# Reading mutations in a minibinder against a SpaA-like domain

A tyrosine stands in a loop of the target, a SpaA-like prealbumin fold domain-containing protein from Clostridium, offering a ring to pack against and a hydroxyl for hydrogen bonding.

Target sequence: MNDTFSEVDSQSTDNANGEIIVTSVLGSGENELLQGVKINLYKINGLSPVLIESKITDEEGKVIFGGIENGCYRIIEIIDKRYFEKPKYTKWNEITIDDANKKQNLVVINKIKKLAAQNEHRI

Starting minibinder, 67 residues: NREEEEETLRELFSLIKNLPIRNIVYIFELIENPKLTTSDIVSETQKLKKVDKKKLEQVIEKLKAMQ

Structure prediction before any mutation:
């Protein structure tokens, strides 16, 4: 009994094979990649989203969330609102992982708030 | 000069791209500080990334002049 149970447990971990790749960029058409941006992955369960992982974009502006179970997820980028506008998500920020969609890619587009507007002497 | 500021910001990013966003934010904070000179900001930026000094000076001077 115990030996069979161990092997079944090992097989169960192999089924979490989903992958979510997030790329954070600046601007609309230039691939100016943003390193050091925090990306949070939440699992949506119908009540309250549960934070699964928090990662920082690498030198390619990317985060890879591997070993993802089937389910519905939400991506939230954390960026400094003093200098950046709210992020825009190219494929809405909710993602489904299922047997037909094991690998998902999301691009987050960031725009700088104007420095002149931030520094203007308001009248 | 909204278009000029946007072009100048793109020039800045071309010089400091690949810096972590925390460092980019820091450089913006320096630019916003009216007590800092272009030379001060260039010196601080060079500590973070070795960039073309003359191009950086030109870009920072333009941005400060727009404030």
């Amino acid at each position: 009994m115990n030996d069979t149970f161990s092997e079944v447990d090992s097989q169960s971990t192999d089924n979490a094979n989903g992958e979510i790749i997030v790329t954070s960029v600046l601007g609309s058409g230039e691939n100016e990649l943003l390193q050091g941006v925090k990306i949070n992955l939440y699992k949506i369960n119908g009540l309250s989203p549960v934070l699964i992982e928090s990662k920082i974009t690498d030198e390619e502006g990317k985060v890879i969330f591997g070993g993802i179970e089937n389910g519905c997820y939400r991506i939230i980028e954390i960026i400094d609102k003093r200098y950046f506008e709210k992020p825009k998500y190219t494929k809405w920020n909710e993602i489904t992982i299922d047997d037909a969609n094991k690998k998902q890619n999301l691009v987050v587009i960031n725009k700088i708030k104007k420095l002149a507007a931030q520094n203007e002497h308001r009248i | 000069n909204r278009e000029e500021e946007e072009e100048t910001l793109r020039e800045l990013f071309s010089l400091i791209k690949n810096l972590p966003i925390r460092n980019i934010v820091y450089i913006f904070e320096l630019i916003e500080n009216p007590k800092l000179t272009t030379s001060d900001i260039v010196s601080e930026t060079q500590k973070l990334k070795k960039v073309d000094k003359k191009k950086l000076e030109q870009v920072i001077e333009k941005l400060k002049a727009m404030q």

Binder helix 2 lays V25, F28, E29 and E32 around that tyrosine, Y83, while helix 1 reaches target I112, K114 and L115. All structures and outcomes here are computed, not measured, so real binding may differ. Each candidate is compared with its parent, the best design so far.

## Candidate 1: R10→S, N18→Q, T45→I

Problem: What follows from lengthening a loop amide while changing helices 1 and 3?

Solution: The candidate comes out ahead in the prediction and becomes the parent. Positions 10 and 45 make no lasting target contact. Q18 grazes target E32 as well as Q35, and binder K17 now rests against that glutamate, though no single mutation can take the credit.

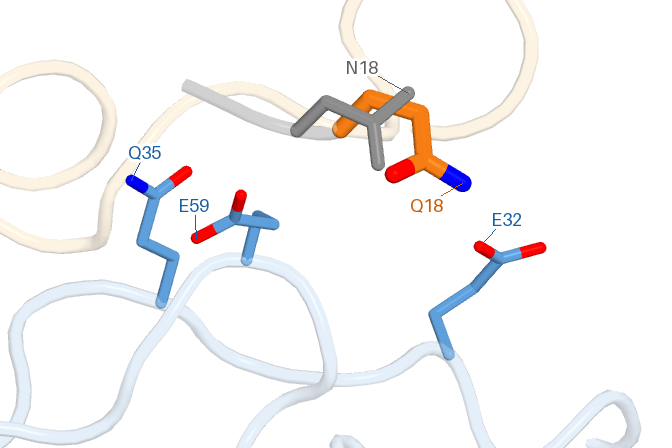
N18→Q near target E32 and Q35, with the old side chain gray, the new one orange and target residues blue. Only one of the repeated predictions is pictured each time, with dashes for its possible hydrogen bonds; the text counts only contacts that most of the models share.

## Candidate 2: F13→M, E32→D, K62→R

Problem: Do three swaps that preserve charge make a difference?

Solution: Tighter binding is predicted, and all three carry forward. M13 covers target L26 and I112 as phenylalanine does, D32 keeps the hydrogen bond to target Y83, and position 62 stays off the interface. These contacts leave the gain unexplained.

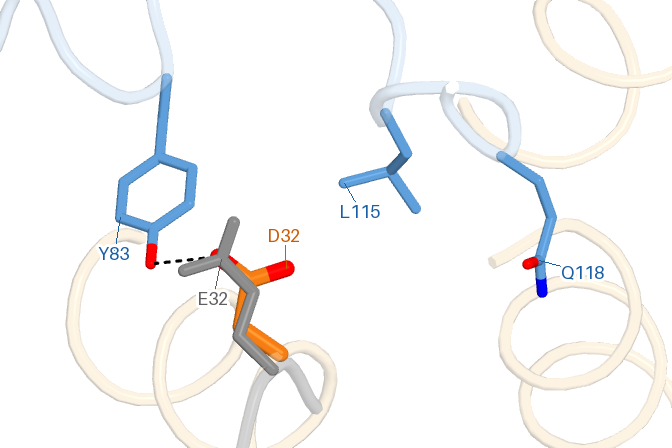
Binder E32→D beside target Y83, L115 and Q118.

## Candidate 3: E5→I, Q18→S, D32→W

Problem: What if two interface acids turn hydrophobic and a loop residue shrinks?

Solution: Predicted binding is much weaker. W32 gives up the packing and hydrogen bond with target Y83, only brushing A116 and Q118, so a small polar group may fit better here. I5 loses the hydrogen bond to the target's L115 backbone, while S18 still skims Q35.

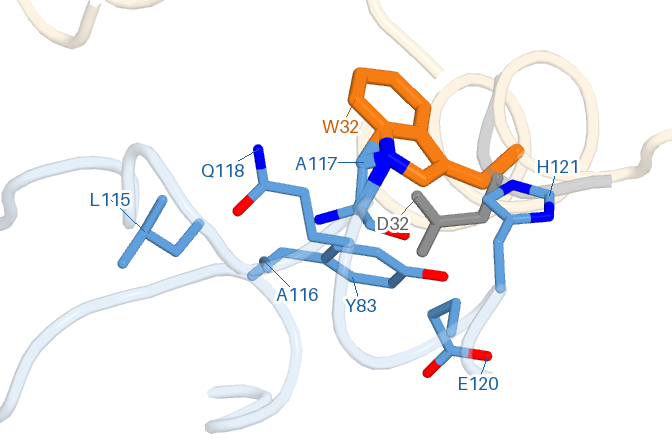
D32→W with target Y83, A116 and Q118.

## Candidate 4: E6→R, P20→Y, M66→L

Problem: How does a loop tyrosine fare alongside two peripheral mutations?

Solution: This candidate falls behind in the prediction. Y20 lies against target Q35 and G36, but R6 loses faint contacts with target K111 and K114, and binder K17 leaves target E32. L66 still grazes target A116. Extra packing in one place does not guarantee an overall gain.

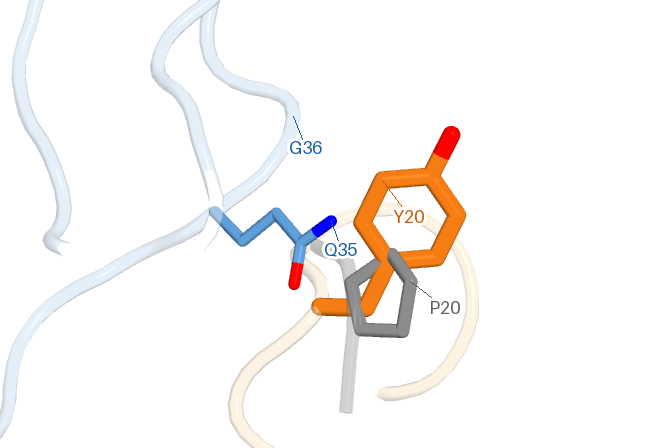
P20→Y beside target Q35 and G36.

## Candidate 5: R2→Q, E5→D, E29→Q

Problem: What happens when two charges are neutralized and an acid is shortened?

Solution: The design is predicted to bind more weakly, and it shifts on the target. Q2 removes a positive charge near target K114, but D5 loses its hold on K114 and L115. Neutral Q29 keeps touching target Y83 without the salt bridge to R82, a plausible cost.

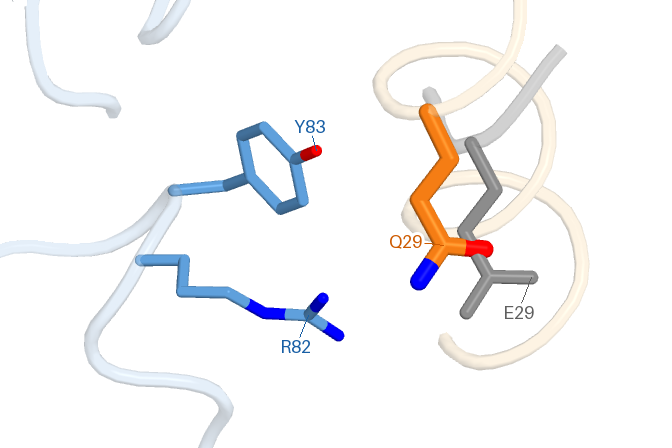
E29→Q with target R82 and Y83.

## Candidate 6: E5→W, S14→W, V25→R

Problem: How are two tryptophans in helix 1 and an arginine in helix 2 received?

Solution: They come out far behind in the prediction. R25 pairs with target D80 but approaches the positive R82. The binder shifts, and its E29 and L63 lose packing on target R82 and L115, respectively. Repulsion or bulk may be responsible, although W5 lies against target K114 and L115 and W14 brushes target E32.

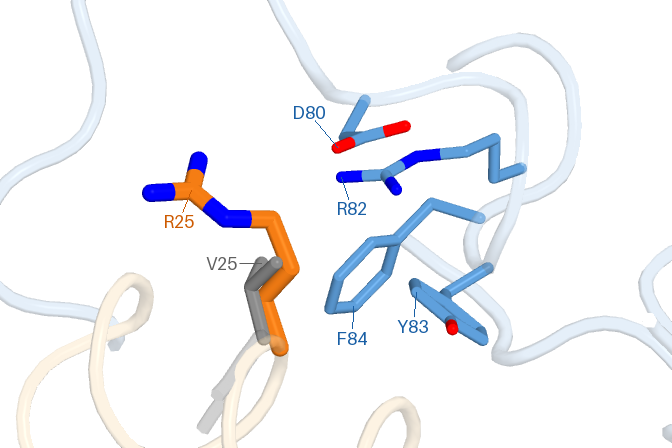
V25→R among target D80, R82 and Y83.

## Candidate 7: E5→V, S14→K, K17→N

Problem: What comes of moving a lysine from position 17 to 14, with valine at 5?

Solution: Predicted binding is about unchanged, and the parent stays. K14 gains a salt bridge to target E30, N17 loosens the contact with target E32, and V5 cannot hydrogen-bond to the target's L115 backbone. These effects may cancel, or each may be small.

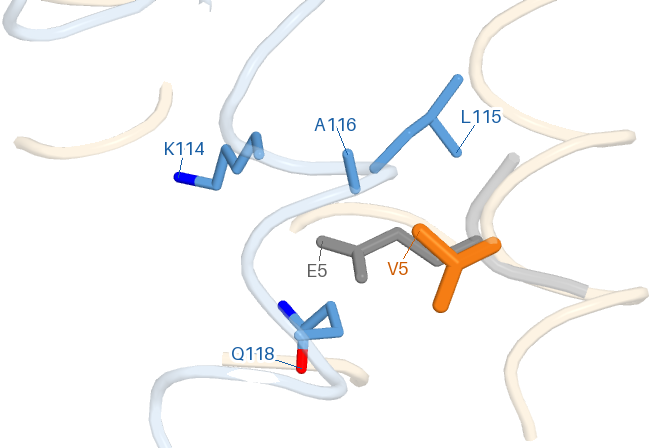
E5→V near target K114 and L115.

## Candidate 8: E5→Q, F28→Y, Q67→D

Problem: What does a hydroxyl on ring 28 do, together with polar swaps near both ends?

Solution: Weaker binding is predicted. Y28 keeps target Y83 and I112 and adds L115, while D67 meets target Q118. However, target L115 loses its hydrogen bond from binder position 5 and its packing with L63. The hydroxyl may sit poorly among hydrophobic neighbours, but its effect is not isolated.

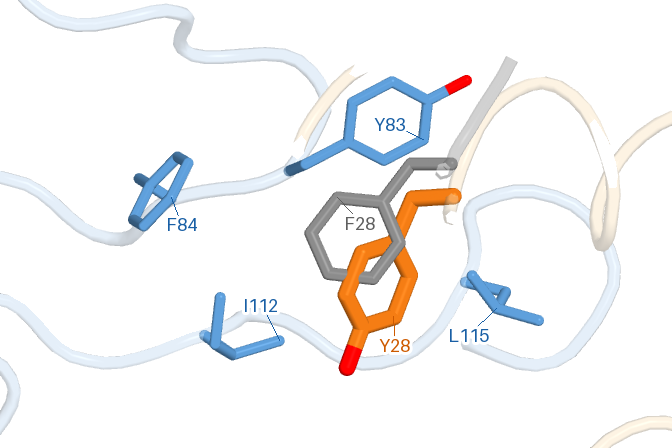
F28→Y among target Y83, F84, I112 and L115.

## Candidate 9: E5→M, L63→Q, M66→F

Problem: What if three residues facing target K114 to A116 change together?

Solution: The candidate draws roughly level in the prediction and is not kept. None of the new side chains holds a steady target contact, which suggests that the hydrogen bond of binder E5 and the packing of L63 are dispensable.

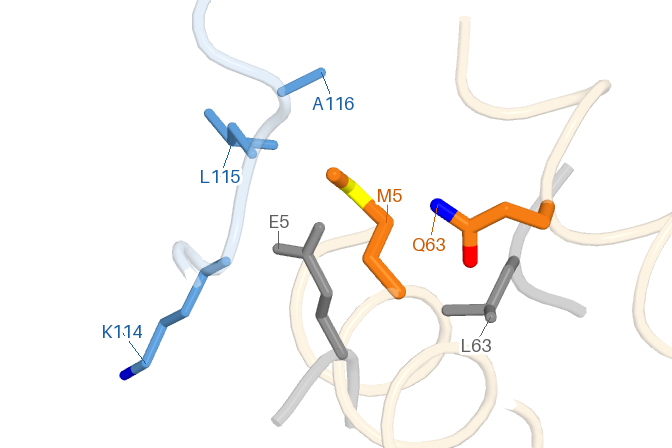
E5→M and L63→Q near target K114, L115 and A116.

## Candidate 10: F28→V, L63→V, Q67→R

Problem: How do two smaller hydrophobic residues and a terminal arginine compare with the parent?

Solution: The prediction puts them far behind. V28 no longer reaches target I112, and helix 2 loses packing on target D80 and R82 and its hydrogen bond to Y83. Perhaps the ring helps seat the whole helix. V63 only skims target L115, and R67's new contacts with target L115 and N119 do not compensate.

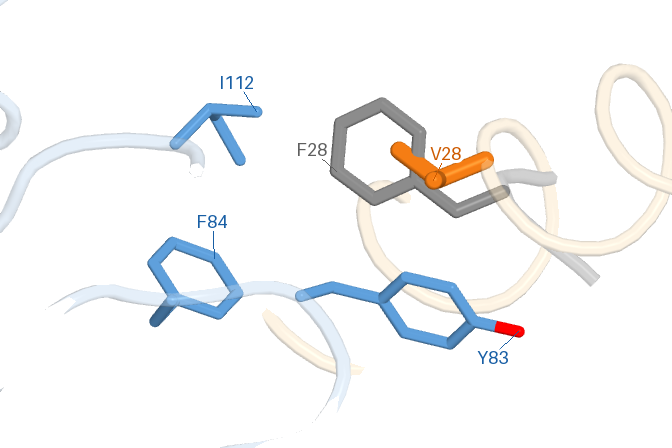
F28→V with target Y83, F84 and I112.

## Candidate 11: E5→L, F28→E, K47→L

Problem: What results from an acid at 28 and two new leucines?

Solution: The binder is expected to hold far more weakly. E28 forms a salt bridge with target K114 but loses I112, and a charge probably substitutes poorly for a ring on this hydrophobic patch. L5 touches target L115 without a hydrogen bond, and L47 makes no stable contact.

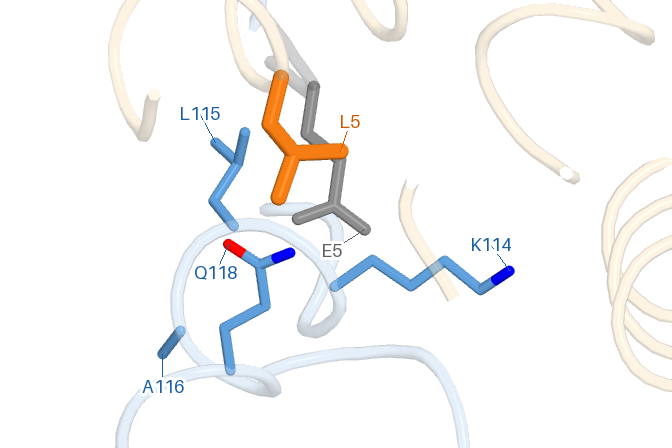
E5→L beside target K114 and L115.

## Candidate 12: E5→V, V25→R, E29→D

Problem: With valine at 5, what if target D80 and R82 each face an opposite charge?

Solution: This combination lands far behind in the prediction. Both salt bridges form, and D29 hydrogen-bonds to target Y83, yet binder D32 stops packing against that ring. Since V5 is tolerated in candidate 7, suspicion falls on helix 2, particularly R25, which candidate 6 shares.

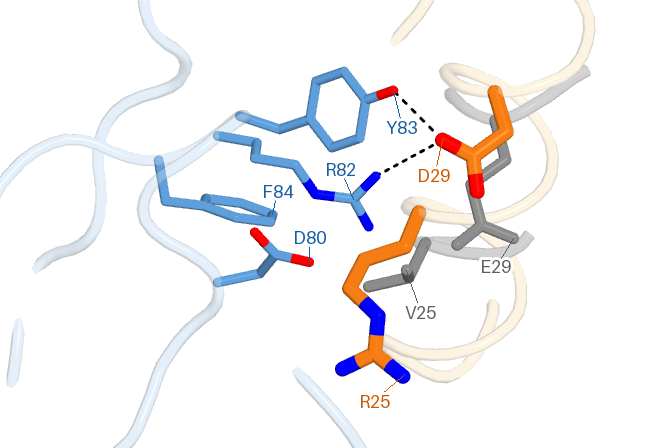
V25→R and E29→D with target D80, R82 and Y83.

## Candidate 13: S10→K, I21→E, F28→Y

Problem: How does glutamate early in helix 2 fare with lysine at 10 and tyrosine at 28?

Solution: Computed binding weakens sharply. E21 keeps the backbone hydrogen bond with target Q35 and bonds to the backbone of D80, but loses G36. Burying a charge against target V37, I79 and F84 is probably costly. Y28 again adds target L115 and may share the blame, while K10 stays clear of the target.

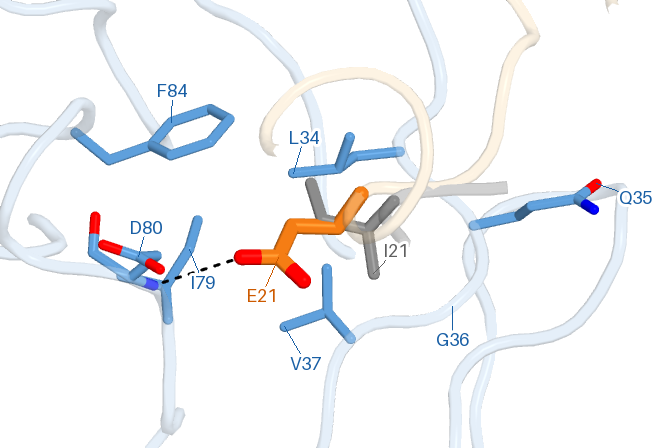
I21→E among target Q35, V37, I79, D80 and F84.

## Candidate 14: E5→D, E29→R, Q67→R

Problem: What follows a charge reversal at 29, a shorter acid at 5 and a terminal arginine?

Solution: The design trails its parent in the prediction. R29 puts a like charge beside target R82 in place of a salt bridge, which likely hurts. D5 loses its contacts, and R67 meets target L115 as binder L63 leaves it.

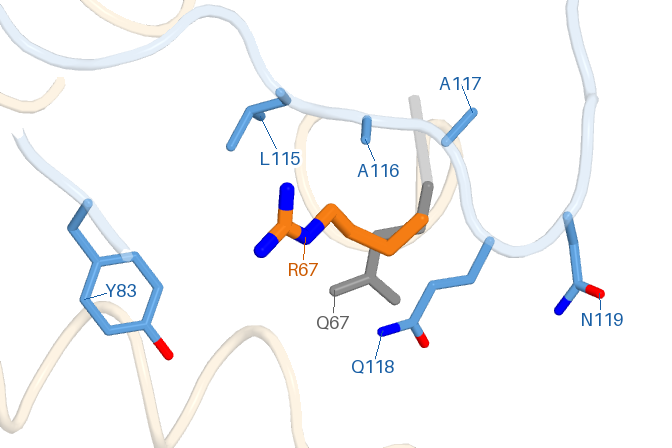
Q67→R near target L115, A116 and N119.

## Candidate 15: V25→I, F28→D, E29→F

Problem: What if ring and acid trade places on helix 2 while residue 25 grows?

Solution: The result is far behind in the prediction. The binder cannot be placed reliably, so its new contacts are unknown. All three parent residues touch target Y83, and losing both the ring at 28 and the partner for target R82 may undo that fit.

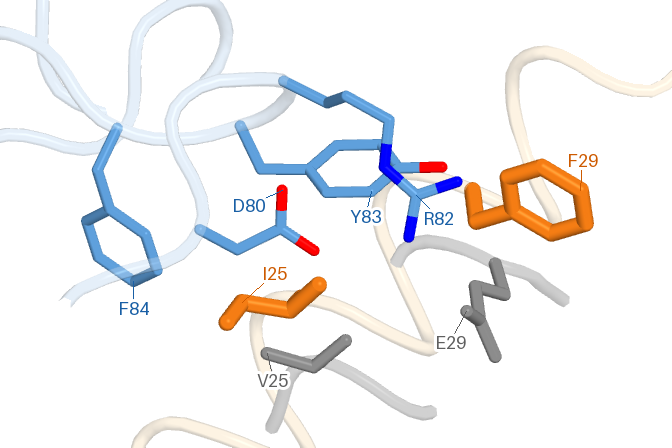
V25→I and E29→F with target D80, R82 and Y83.

## Candidate 16: S10→R, Q18→G, P20→Q

Problem: What comes of restoring arginine at 10 and changing the loop before helix 2?

Solution: The candidate is predicted to bind more tightly, and its mutations are kept. Q20 packs against target Q35, which proline only grazes. R10 brushes target S28, and binder F28 gains target F84, although L63 leaves target L115. G18 still skims Q35. A more flexible loop may help helix 2 settle, but the mutations are not tested separately.

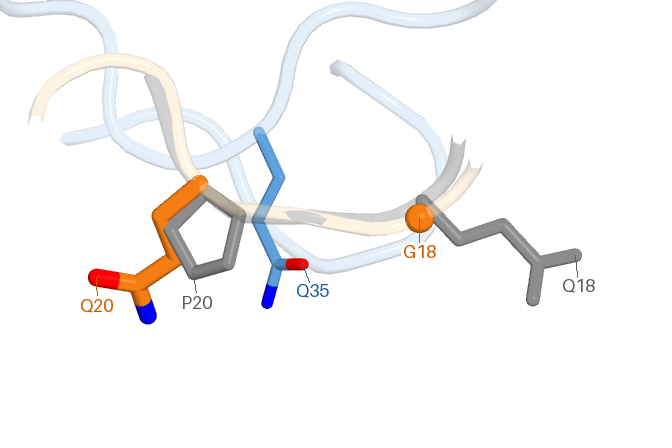
P20→Q and Q18→G beside target Q35.

## What this target wants

Candidate 16 is the best overall, far ahead of the start in the prediction. It carries F13→M, N18→G, P20→Q, E32→D, T45→I and K62→R.

Final sequence: NREEEEETLRELMSLIKGLQIRNIVYIFELIDNPKLTTSDIVSEIQKLKKVDKKKLEQVIERLKAMQ

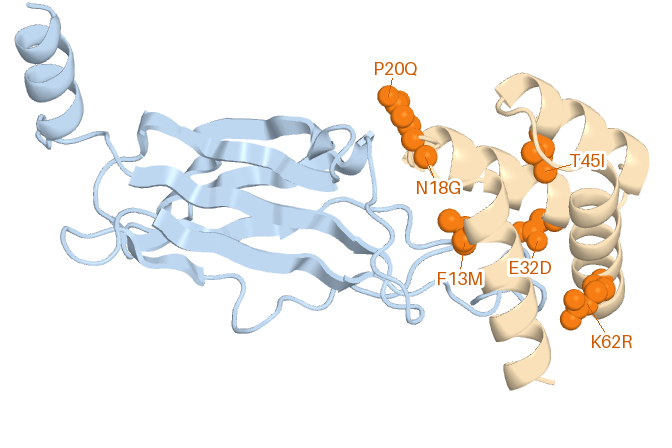
The final complex, with the target pale blue, the binder pale orange and side chains that differ from the start as orange spheres.

The predictions favor an interface carried by helix 2: hydrophobic I21 against target V37 and F84, compact V25 beside target D80 and Y83, and phenylalanine at 28 spanning target Y83, F84, I112 and L115. They also favor glutamate at 29 for target R82 and a small hydrogen-bonding acid at 32 for target Y83. Binder L9 and M13 add hydrophobic support and Q20 meets target Q35, while positions 5 and 63 appear more forgiving.

Because mutations come in groups, these preferences are inferences. The predictions argue against charge at 21 or 28, a small residue at 28, arginine at 25, losing the acid at 29 and bulk at 32. A new salt bridge does not appear to repay disturbed packing around target Y83.